# Side-chain substitutions in a minibinder against an alphaproteobacterial response regulatory domain

The binder covers a largely helical surface of its target, a response regulatory domain-containing protein from Alphaproteobacteria. One target helix presents exposed alanine, leucine and phenylalanine side chains, and around them lies a mostly acidic rim that extends across a neighbouring strand and loop to a second helix.

The target sequence is: MGQSKPIGSNTILIVEGEALVRFDMTAFFEERDWRVFEAEDADQAIEVLDQRTDIRVVLIDATVSGRMDGLKLAHYVRERFPPTLLFIVSGQAPVPQEALPQRATFLPKPFDLHRVMRQIEQSPVTP

The starting design, a helical minibinder of 90 residues, is: SKAEELELQRKYVRIFLADPENAKAFEELAGEEDEEEIKEKFLKVLEEFADKNGFSDEERSATIKGLLKAFKKEHKRRKKLREKARKKKQ

Backbone model:
Amino acid sequence: MGQSKPIGSNTILIVEGEALVRFDMTAFFEERDWRVFEAEDADQAIEVLDQRTDIRVVLIDATVSGRMDGLKLAHYVRERFPPTLLFIVSGQAPVPQEALPQRATFLPKPFDLHRVMRQIEQSPVTP
Amino acid sequence: SKAEELELQRKYVRIFLADPENAKAFEELAGEEDEEEIKEKFLKVLEEFADKNGFSDEERSATIKGLLKAFKKEHKRRKKLREKARKKKQ
Repeated sequence: MGQSKPIGSNTILIVEGEALVRFDMTAFFEERDWRVFEAEDADQAIEVLDQRTDIRVVLIDATVSGRMDGLKLAHYVRERFPPTLLFIVSGQAPVPQEALPQRATFLPKPFDLHRVMRQIEQSPVTP
Repeated sequence: SKAEELELQRKYVRIFLADPENAKAFEELAGEEDEEEIKEKFLKVLEEFADKNGFSDEERSATIKGLLKAFKKEHKRRKKLREKARKKKQ
């Protein structure tokens, strides 16, 4: 007997500074029945994360809000919420590996949200 | 289906975004407070964009629908954030 994932258990935080880009990413996950939280910068993202325990995935677009703020947020997420699936997207030059938090997936732009979804689906939910 | 309709709207939102000045115009208008005047100005931007690109009636409708939806959502989101900030000062 296979277990199906409950629709309401899939929760993602999207951190993206440009409203239309954020709308596009949000729509992708919402049309797939994900619960989506939005933040335009690191401060808003931390506010969401500190008030919730059910965020499975954090996707950070470090391109728009400054790469350093996005990388600092990524480290905050890894340190404070270790089981969270963490994706970092950038159109800038490759990020040095020592700057990335452990177990983060880096995606250079252009990237495919279907690939992000497939990686999420292949990763079991961990406590 | 609803999923196909949303993907069509997303396609034209991305085409709109290909010009950085369009994204800038969206950001400036979403930050304004007079909702009716802003909506009118934004619709004019959308119609000019659609005319410039020679959109069919279907492409035009999808573009307007997708971008108006994005605009209303962002304007409402910013309004909620302003209210939250006021409550923290109390």

Binder helices 1, 2 and 4 meet the target around its Ala19, Leu20 and Phe23, and helix 4 continues along the rim to the target's Glu47. All structures and changes in binding described here are computational predictions, and none has been checked by experiment. Each design is compared with its parent, the best design up to that point.

1. K73R alters binder helix 4, where Lys73 lies against the target's Phe23 and forms salt bridges with its Glu30 and Glu38. The K73R variant is predicted to bind the target better, and it becomes the parent. Arg73 keeps the same partners, so the contacts alone do not explain the gain. Its broad guanidinium group may span the carboxylates more easily than the compact amine of lysine.

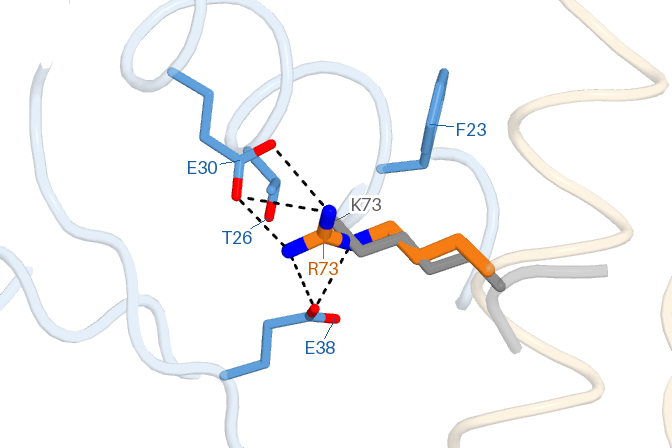
K73R, with the old side chain in gray, the new one in orange, and target residues Phe23, Thr26, Glu30 and Glu38 in blue. These views use one predicted model apiece and draw its polar contacts as dashes; the text follows the consensus of the predictions, so the two can differ.

2. E27A shortens Glu27 of binder helix 2, which hydrogen-bonds to the backbone of the target's Ala19. The binder with E27A is a far weaker hit than the parent in the predictions and is set aside. Ala27 makes no lasting target contact. Although binder Arg73 gains packing against target Glu38, binder Phe16, Leu17 and Phe26 lose touch with target Leu20, Val21 and Ala19, respectively. The hydrogen bond probably holds the surrounding nonpolar residues in register.

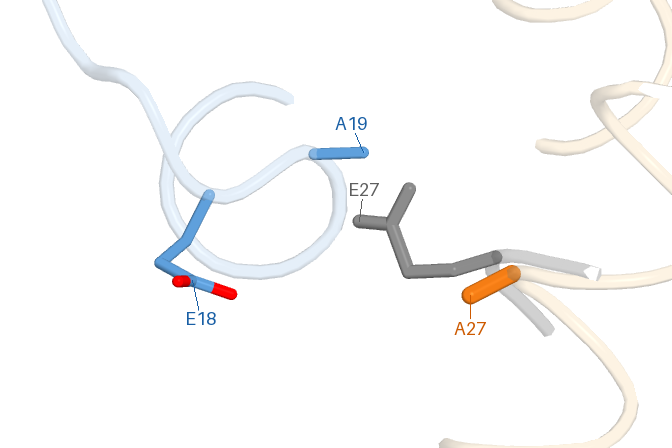
E27A beside target residues Glu18 and Ala19.

3. F26I replaces the adjacent Phe26, whose ring rests on the target's Ala19 and Leu20. Predicted affinity following F26I turns out far lower, and the parent stands. Ile26 reaches only Leu20, and the binder's Phe16 loses its own contact with that residue. A shorter, β-branched side chain seems unable to fill the space that the ring occupies.

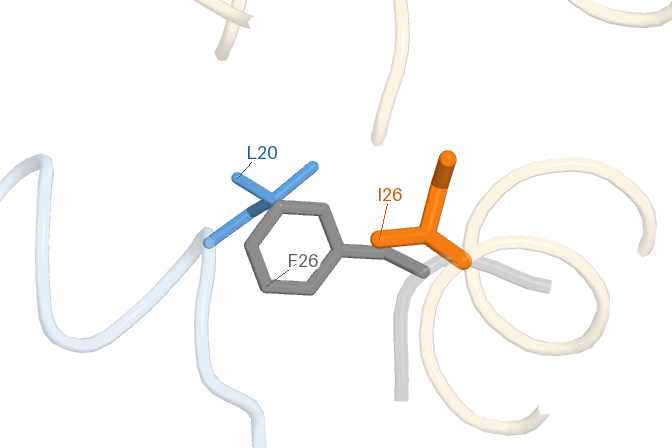
F26I near target Leu20, with the old binder laid onto the new pose.

4. I38A trims Ile38, a residue of binder helix 3 that has no steady contact with the target. The I38A variant binds the target better in the model and is carried forward. Ala38 likewise stays clear of the target, so the contacts offer no explanation. An indirect effect on how the binder's helices settle together is possible.

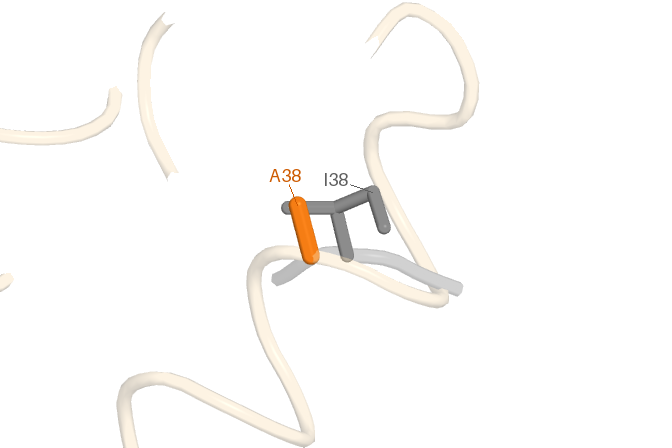
I38A, with no target residue close enough to be drawn.

5. F26V puts valine in place of the binder's Phe26, the ring covering target Ala19 and Leu20. The binder with F26V is computed to be a far weaker hit than the parent and is dropped. Val26 only grazes these residues. Binder helix 1 also rearranges its packing, with Leu6 leaving target Glu31 and Val13 gaining target Val21, among other changes, while binder Glu27 approaches the like charge of target Glu40. As with isoleucine, the likely cause is too little bulk over the nonpolar patch.

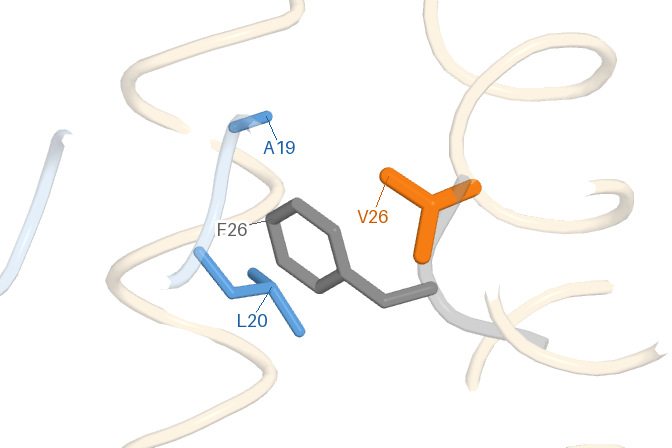
F26V facing target residues Ala19 and Leu20.

6. E7D shortens Glu7 of binder helix 1, which forms a salt bridge with the target's Arg32 while lying near its Glu31. Modelled affinity following E7D is lower, so Glu7 stays. Asp7 loses the salt bridge but remains close to Glu31. With one methylene fewer, the side chain apparently keeps the repulsion and falls short of the attraction that offsets it.

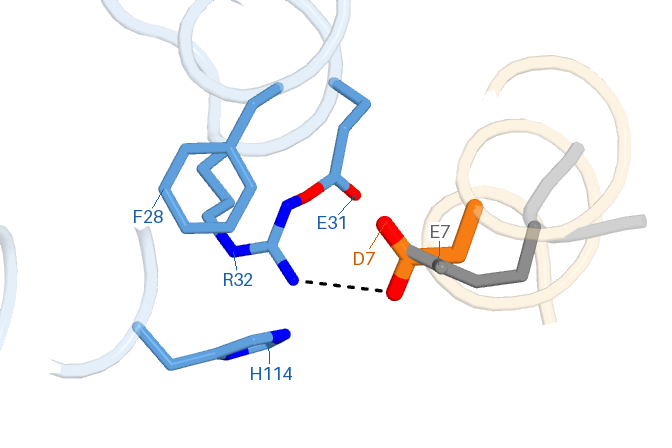
E7D among target residues Phe28, Glu31, Arg32 and His114.

7. R77K changes Arg77 of binder helix 4, which packs against target Glu38, pairs with Glu40 and hydrogen-bonds to Gln44, close to the like charge of target Arg22. The R77K variant is expected to bind the target worse and is not retained. Lys77 touches Glu40 and is still near Arg22, but the salt bridge and hydrogen bond are gone. Positive charge alone seems insufficient without the reach and hydrogen-bonding capacity of arginine.

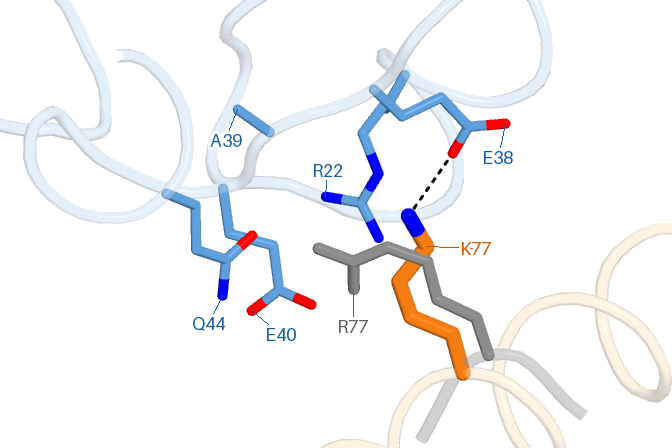
R77K with target residues Arg22, Glu38, Glu40 and Gln44.

8. L17G removes the side chain of Leu17 in binder helix 1, which lies on the target's Leu20 and Val21. The binder with L17G is a stronger predicted hit than the parent and takes its place. Gly17 makes only glancing contact with Leu20, and this loss of packing does not account for the result. Glycine may relieve crowding or allow a more favorable local backbone conformation.

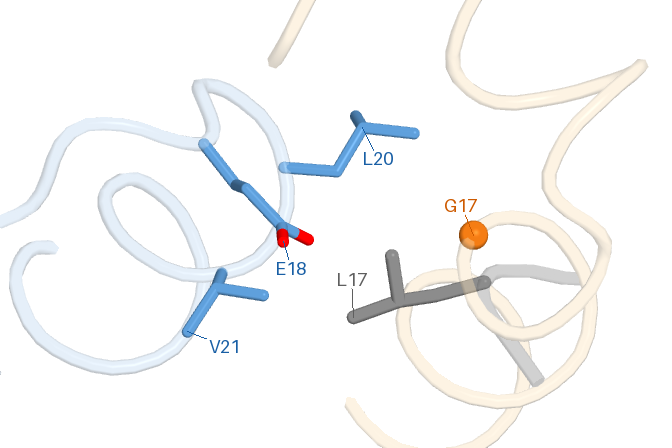
L17G next to target residues Glu18, Leu20 and Val21.

9. R73L removes the charge of binder Arg73, which in the current parent packs against target Phe23 and Thr26 and bridges Glu30 and Glu38. Computed affinity following R73L turns out lower, and arginine is kept. Leu73 retains only the contact with Phe23. Leucine can evidently supply nonpolar packing, but it has no way to pair with the acidic rim, which probably explains the decline.

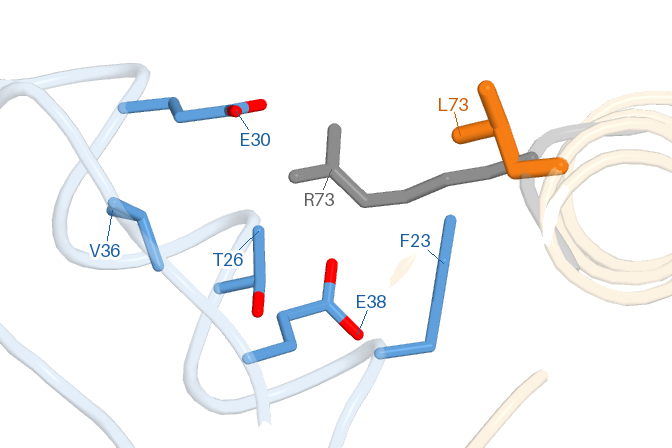
R73L with target residues Phe23, Thr26, Glu30 and Glu38.

10. E74W introduces tryptophan into binder helix 4, where Glu74 touches target Ala19 and forms a salt bridge with Arg22, despite the nearby target acids Glu38 and Glu40. The E74W variant is predicted to bind the target far worse, leaving the parent unchanged. Trp74 lies against target Phe23, Thr26 and Glu38 and hydrogen-bonds to the last. The binder shifts, and its helix 1 trades contacts, bringing Glu7 against target His114. Losing the Arg22 pairing and accommodating a bulky indole may both contribute.

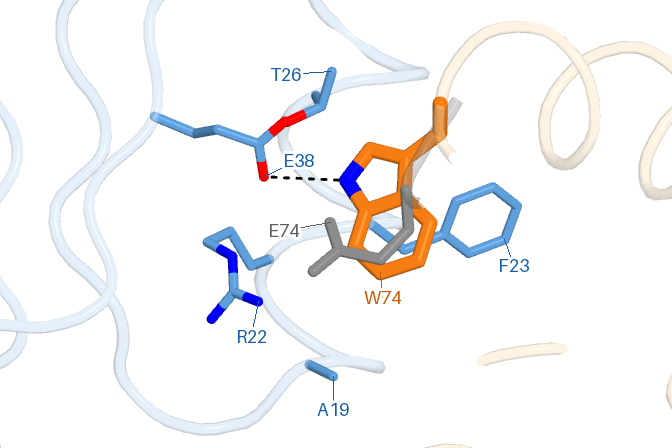
E74W with target residues Ala19, Arg22, Phe23, Thr26 and Glu38, the old binder superimposed on the new pose.

11. L6R places a positive charge in binder helix 1, where Leu6 leans on the target's Glu31. In the model, the binder with L6R is a hit comparable to the parent, which is retained. Arg6 packs against Glu31 as leucine does, without forming a salt bridge. An opposite charge nearby seems to add little here when the charged groups do not pair.

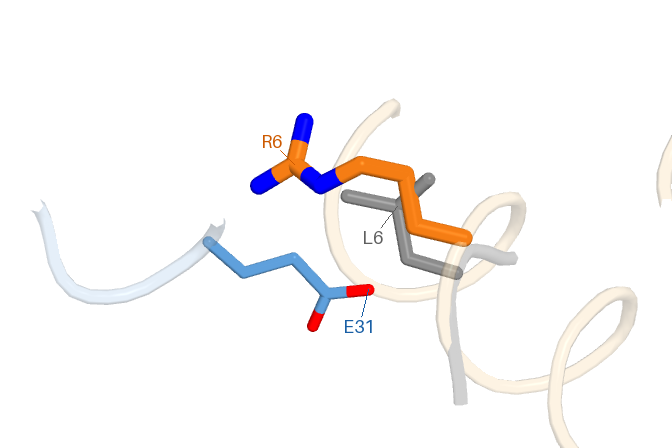
L6R beside target residue Glu31.

12. R10M replaces Arg10 of binder helix 1, which engages target Asp24 through a salt bridge and a hydrogen bond to its backbone, and lies across Ala27 and Phe28. Predicted affinity following R10M is essentially unchanged, and the substitution is not adopted. Met10 packs against target Phe23, Asp24 and Ala27, while binder Glu7 loses its bridge to target Arg32. Packing by the flexible methionine may compensate for the missing polar interactions.

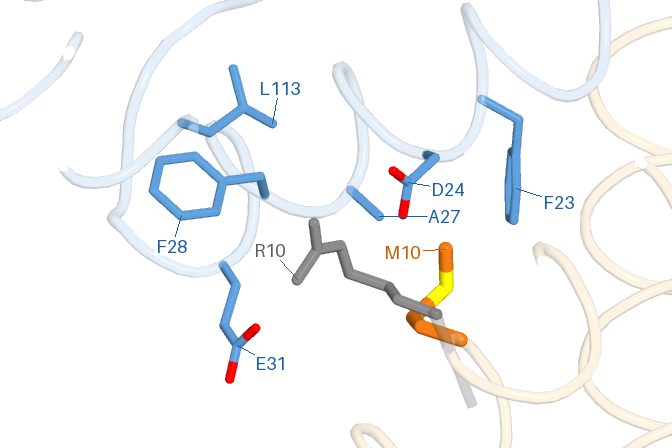
R10M among target residues Phe23, Asp24, Ala27 and Phe28.

13. R73Y sets an aromatic ring where the binder's Arg73 meets target Phe23 and Thr26 and pairs with Glu30 and Glu38. The R73Y variant is computed to bind the target worse and is set aside. Tyr73 touches Phe23 and Glu38 and hydrogen-bonds to the latter, but the salt bridges disappear and binder Val13 leaves target Phe23. Together with the leucine result, this suggests that neutral side chains do not make up for a positive charge here.

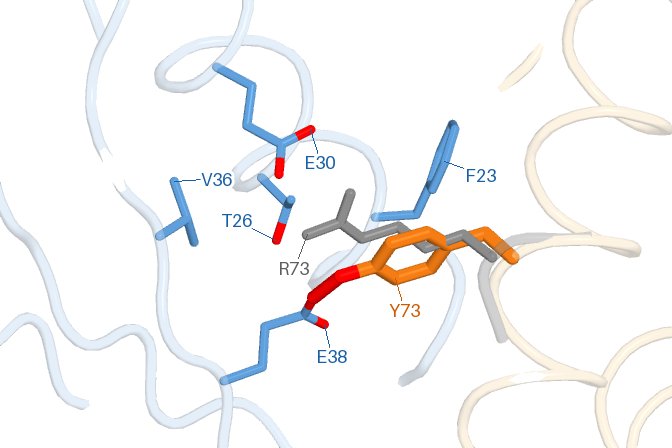
R73Y facing target residues Phe23, Thr26, Glu30 and Glu38.

14. K84M neutralizes Lys84, which forms a salt bridge with target Glu47 from near the end of binder helix 4. The binder with K84M is predicted to be a hit on a par with the parent, so lysine remains. Met84 has no persistent target contact. The bridge probably contributes little, as is common for peripheral ion pairs exposed to water.

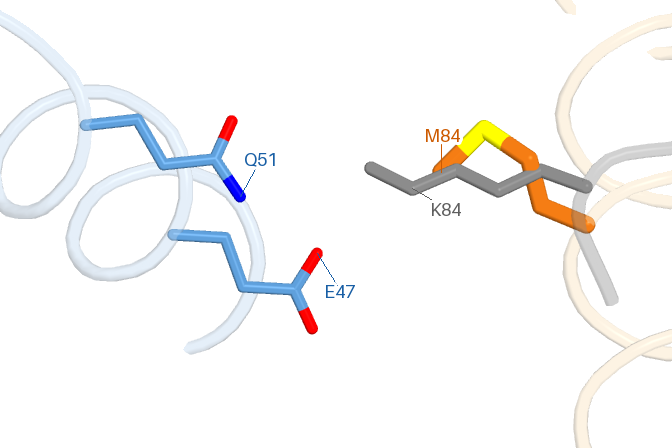
K84M near target residues Glu47 and Gln51.

15. K84Y exchanges the same binder lysine, the partner of target Glu47, for tyrosine. Modelled affinity following K84Y turns out about the same, and the parent again stands. Tyr84 hydrogen-bonds to Glu47. Since a salt bridge, a hydrogen bond and no contact all give similar results, this position appears to bear little of the interface.

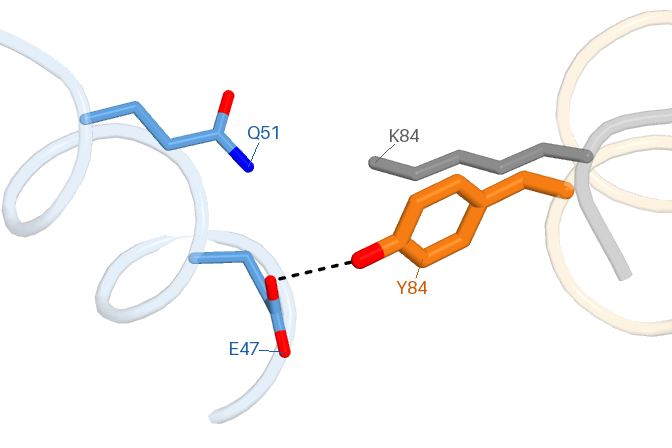
K84Y near target residues Glu47 and Gln51.

16. A70E adds size and charge at Ala70 of binder helix 4, which sits against the target's Phe23. The A70E variant is expected to bind the target far worse and is discarded. Glu70 still touches Phe23, but binder Lys69 no longer does. On binder helix 1, Glu7 loses its bridge to target Arg32 and Arg10 its hydrogen bond to the target's Asp24 backbone. A carboxylate is probably costly to bury against the ring, and its bulk may disturb the wider fit.

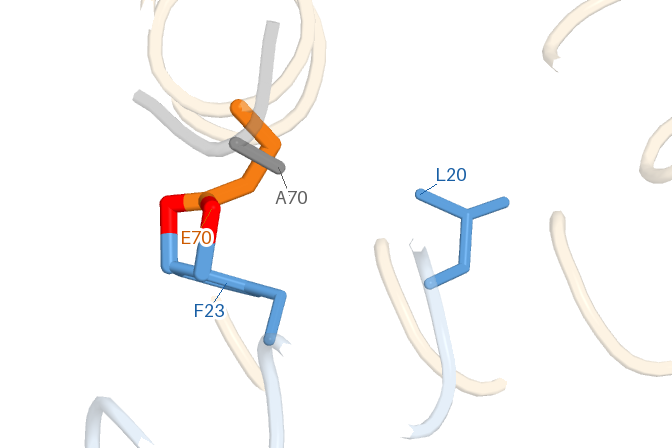
A70E with target residues Leu20 and Phe23.

17. R10F substitutes phenylalanine for the binder's Arg10, which bonds to target Asp24 and packs against Ala27 and Phe28. The binder with R10F is a weaker predicted hit than the parent and is not carried forward. Phe10 keeps the packing on Ala27 and Phe28 but has no contact with Asp24. Arginine and methionine both reach that residue, so length and flexibility may matter more here than charge.

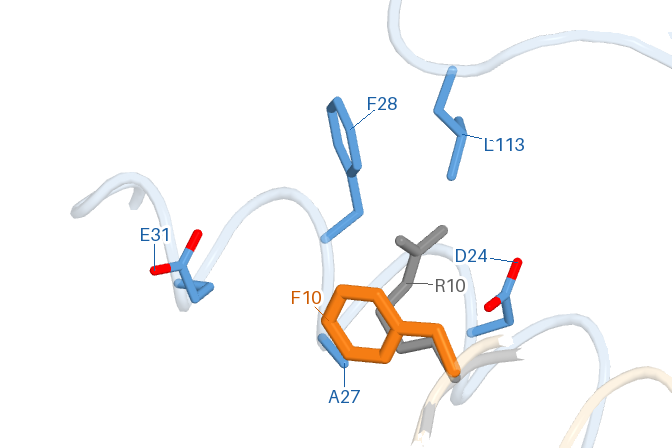
R10F among target residues Asp24, Ala27 and Phe28.

The best design of the series is L17G/I38A/K73R, which is predicted to bind far better than the starting design and has a confidently modelled interface.

Its sequence is: SKAEELELQRKYVRIFGADPENAKAFEELAGEEDEEEAKEKFLKVLEEFADKNGFSDEERSATIKGLLKAFKREHKRRKKLREKARKKKQ

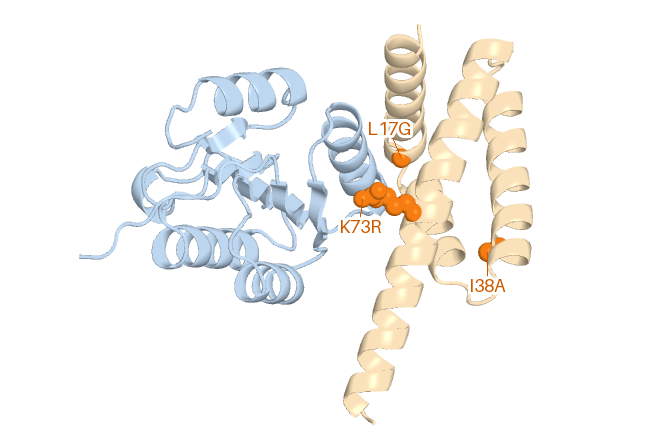
The final complex, with the target in pale blue, the binder in pale orange and the L17G/I38A/K73R substitutions as orange spheres.

The predictions favor a binder that fits closely over the target's Ala19, Leu20 and Phe23. On the binder, this calls for a large ring at position 26, as in phenylalanine, a glutamate at 27 to hold the target backbone, and a small, uncharged residue at 70. Around that centre they favor long charged side chains: binder Arg73 for target Glu30 and Glu38, Arg77 for target Glu40, Glu74 for target Arg22, and Glu7 for target Arg32. Binder position 10 suits a long, flexible residue, either arginine or methionine. Glycine at 17 and alanine at 38 are preferred for reasons the contacts leave open, while positions 6 and 84 tolerate the substitutions tried.

The predictions disfavor shortening the charged residues at binder positions 7 and 77, neutralizing 73, or placing phenylalanine at 10. They weigh most heavily against a smaller branched residue at 26, loss of the hydrogen bond from 27, an acid at 70 and a bulky aromatic at 74.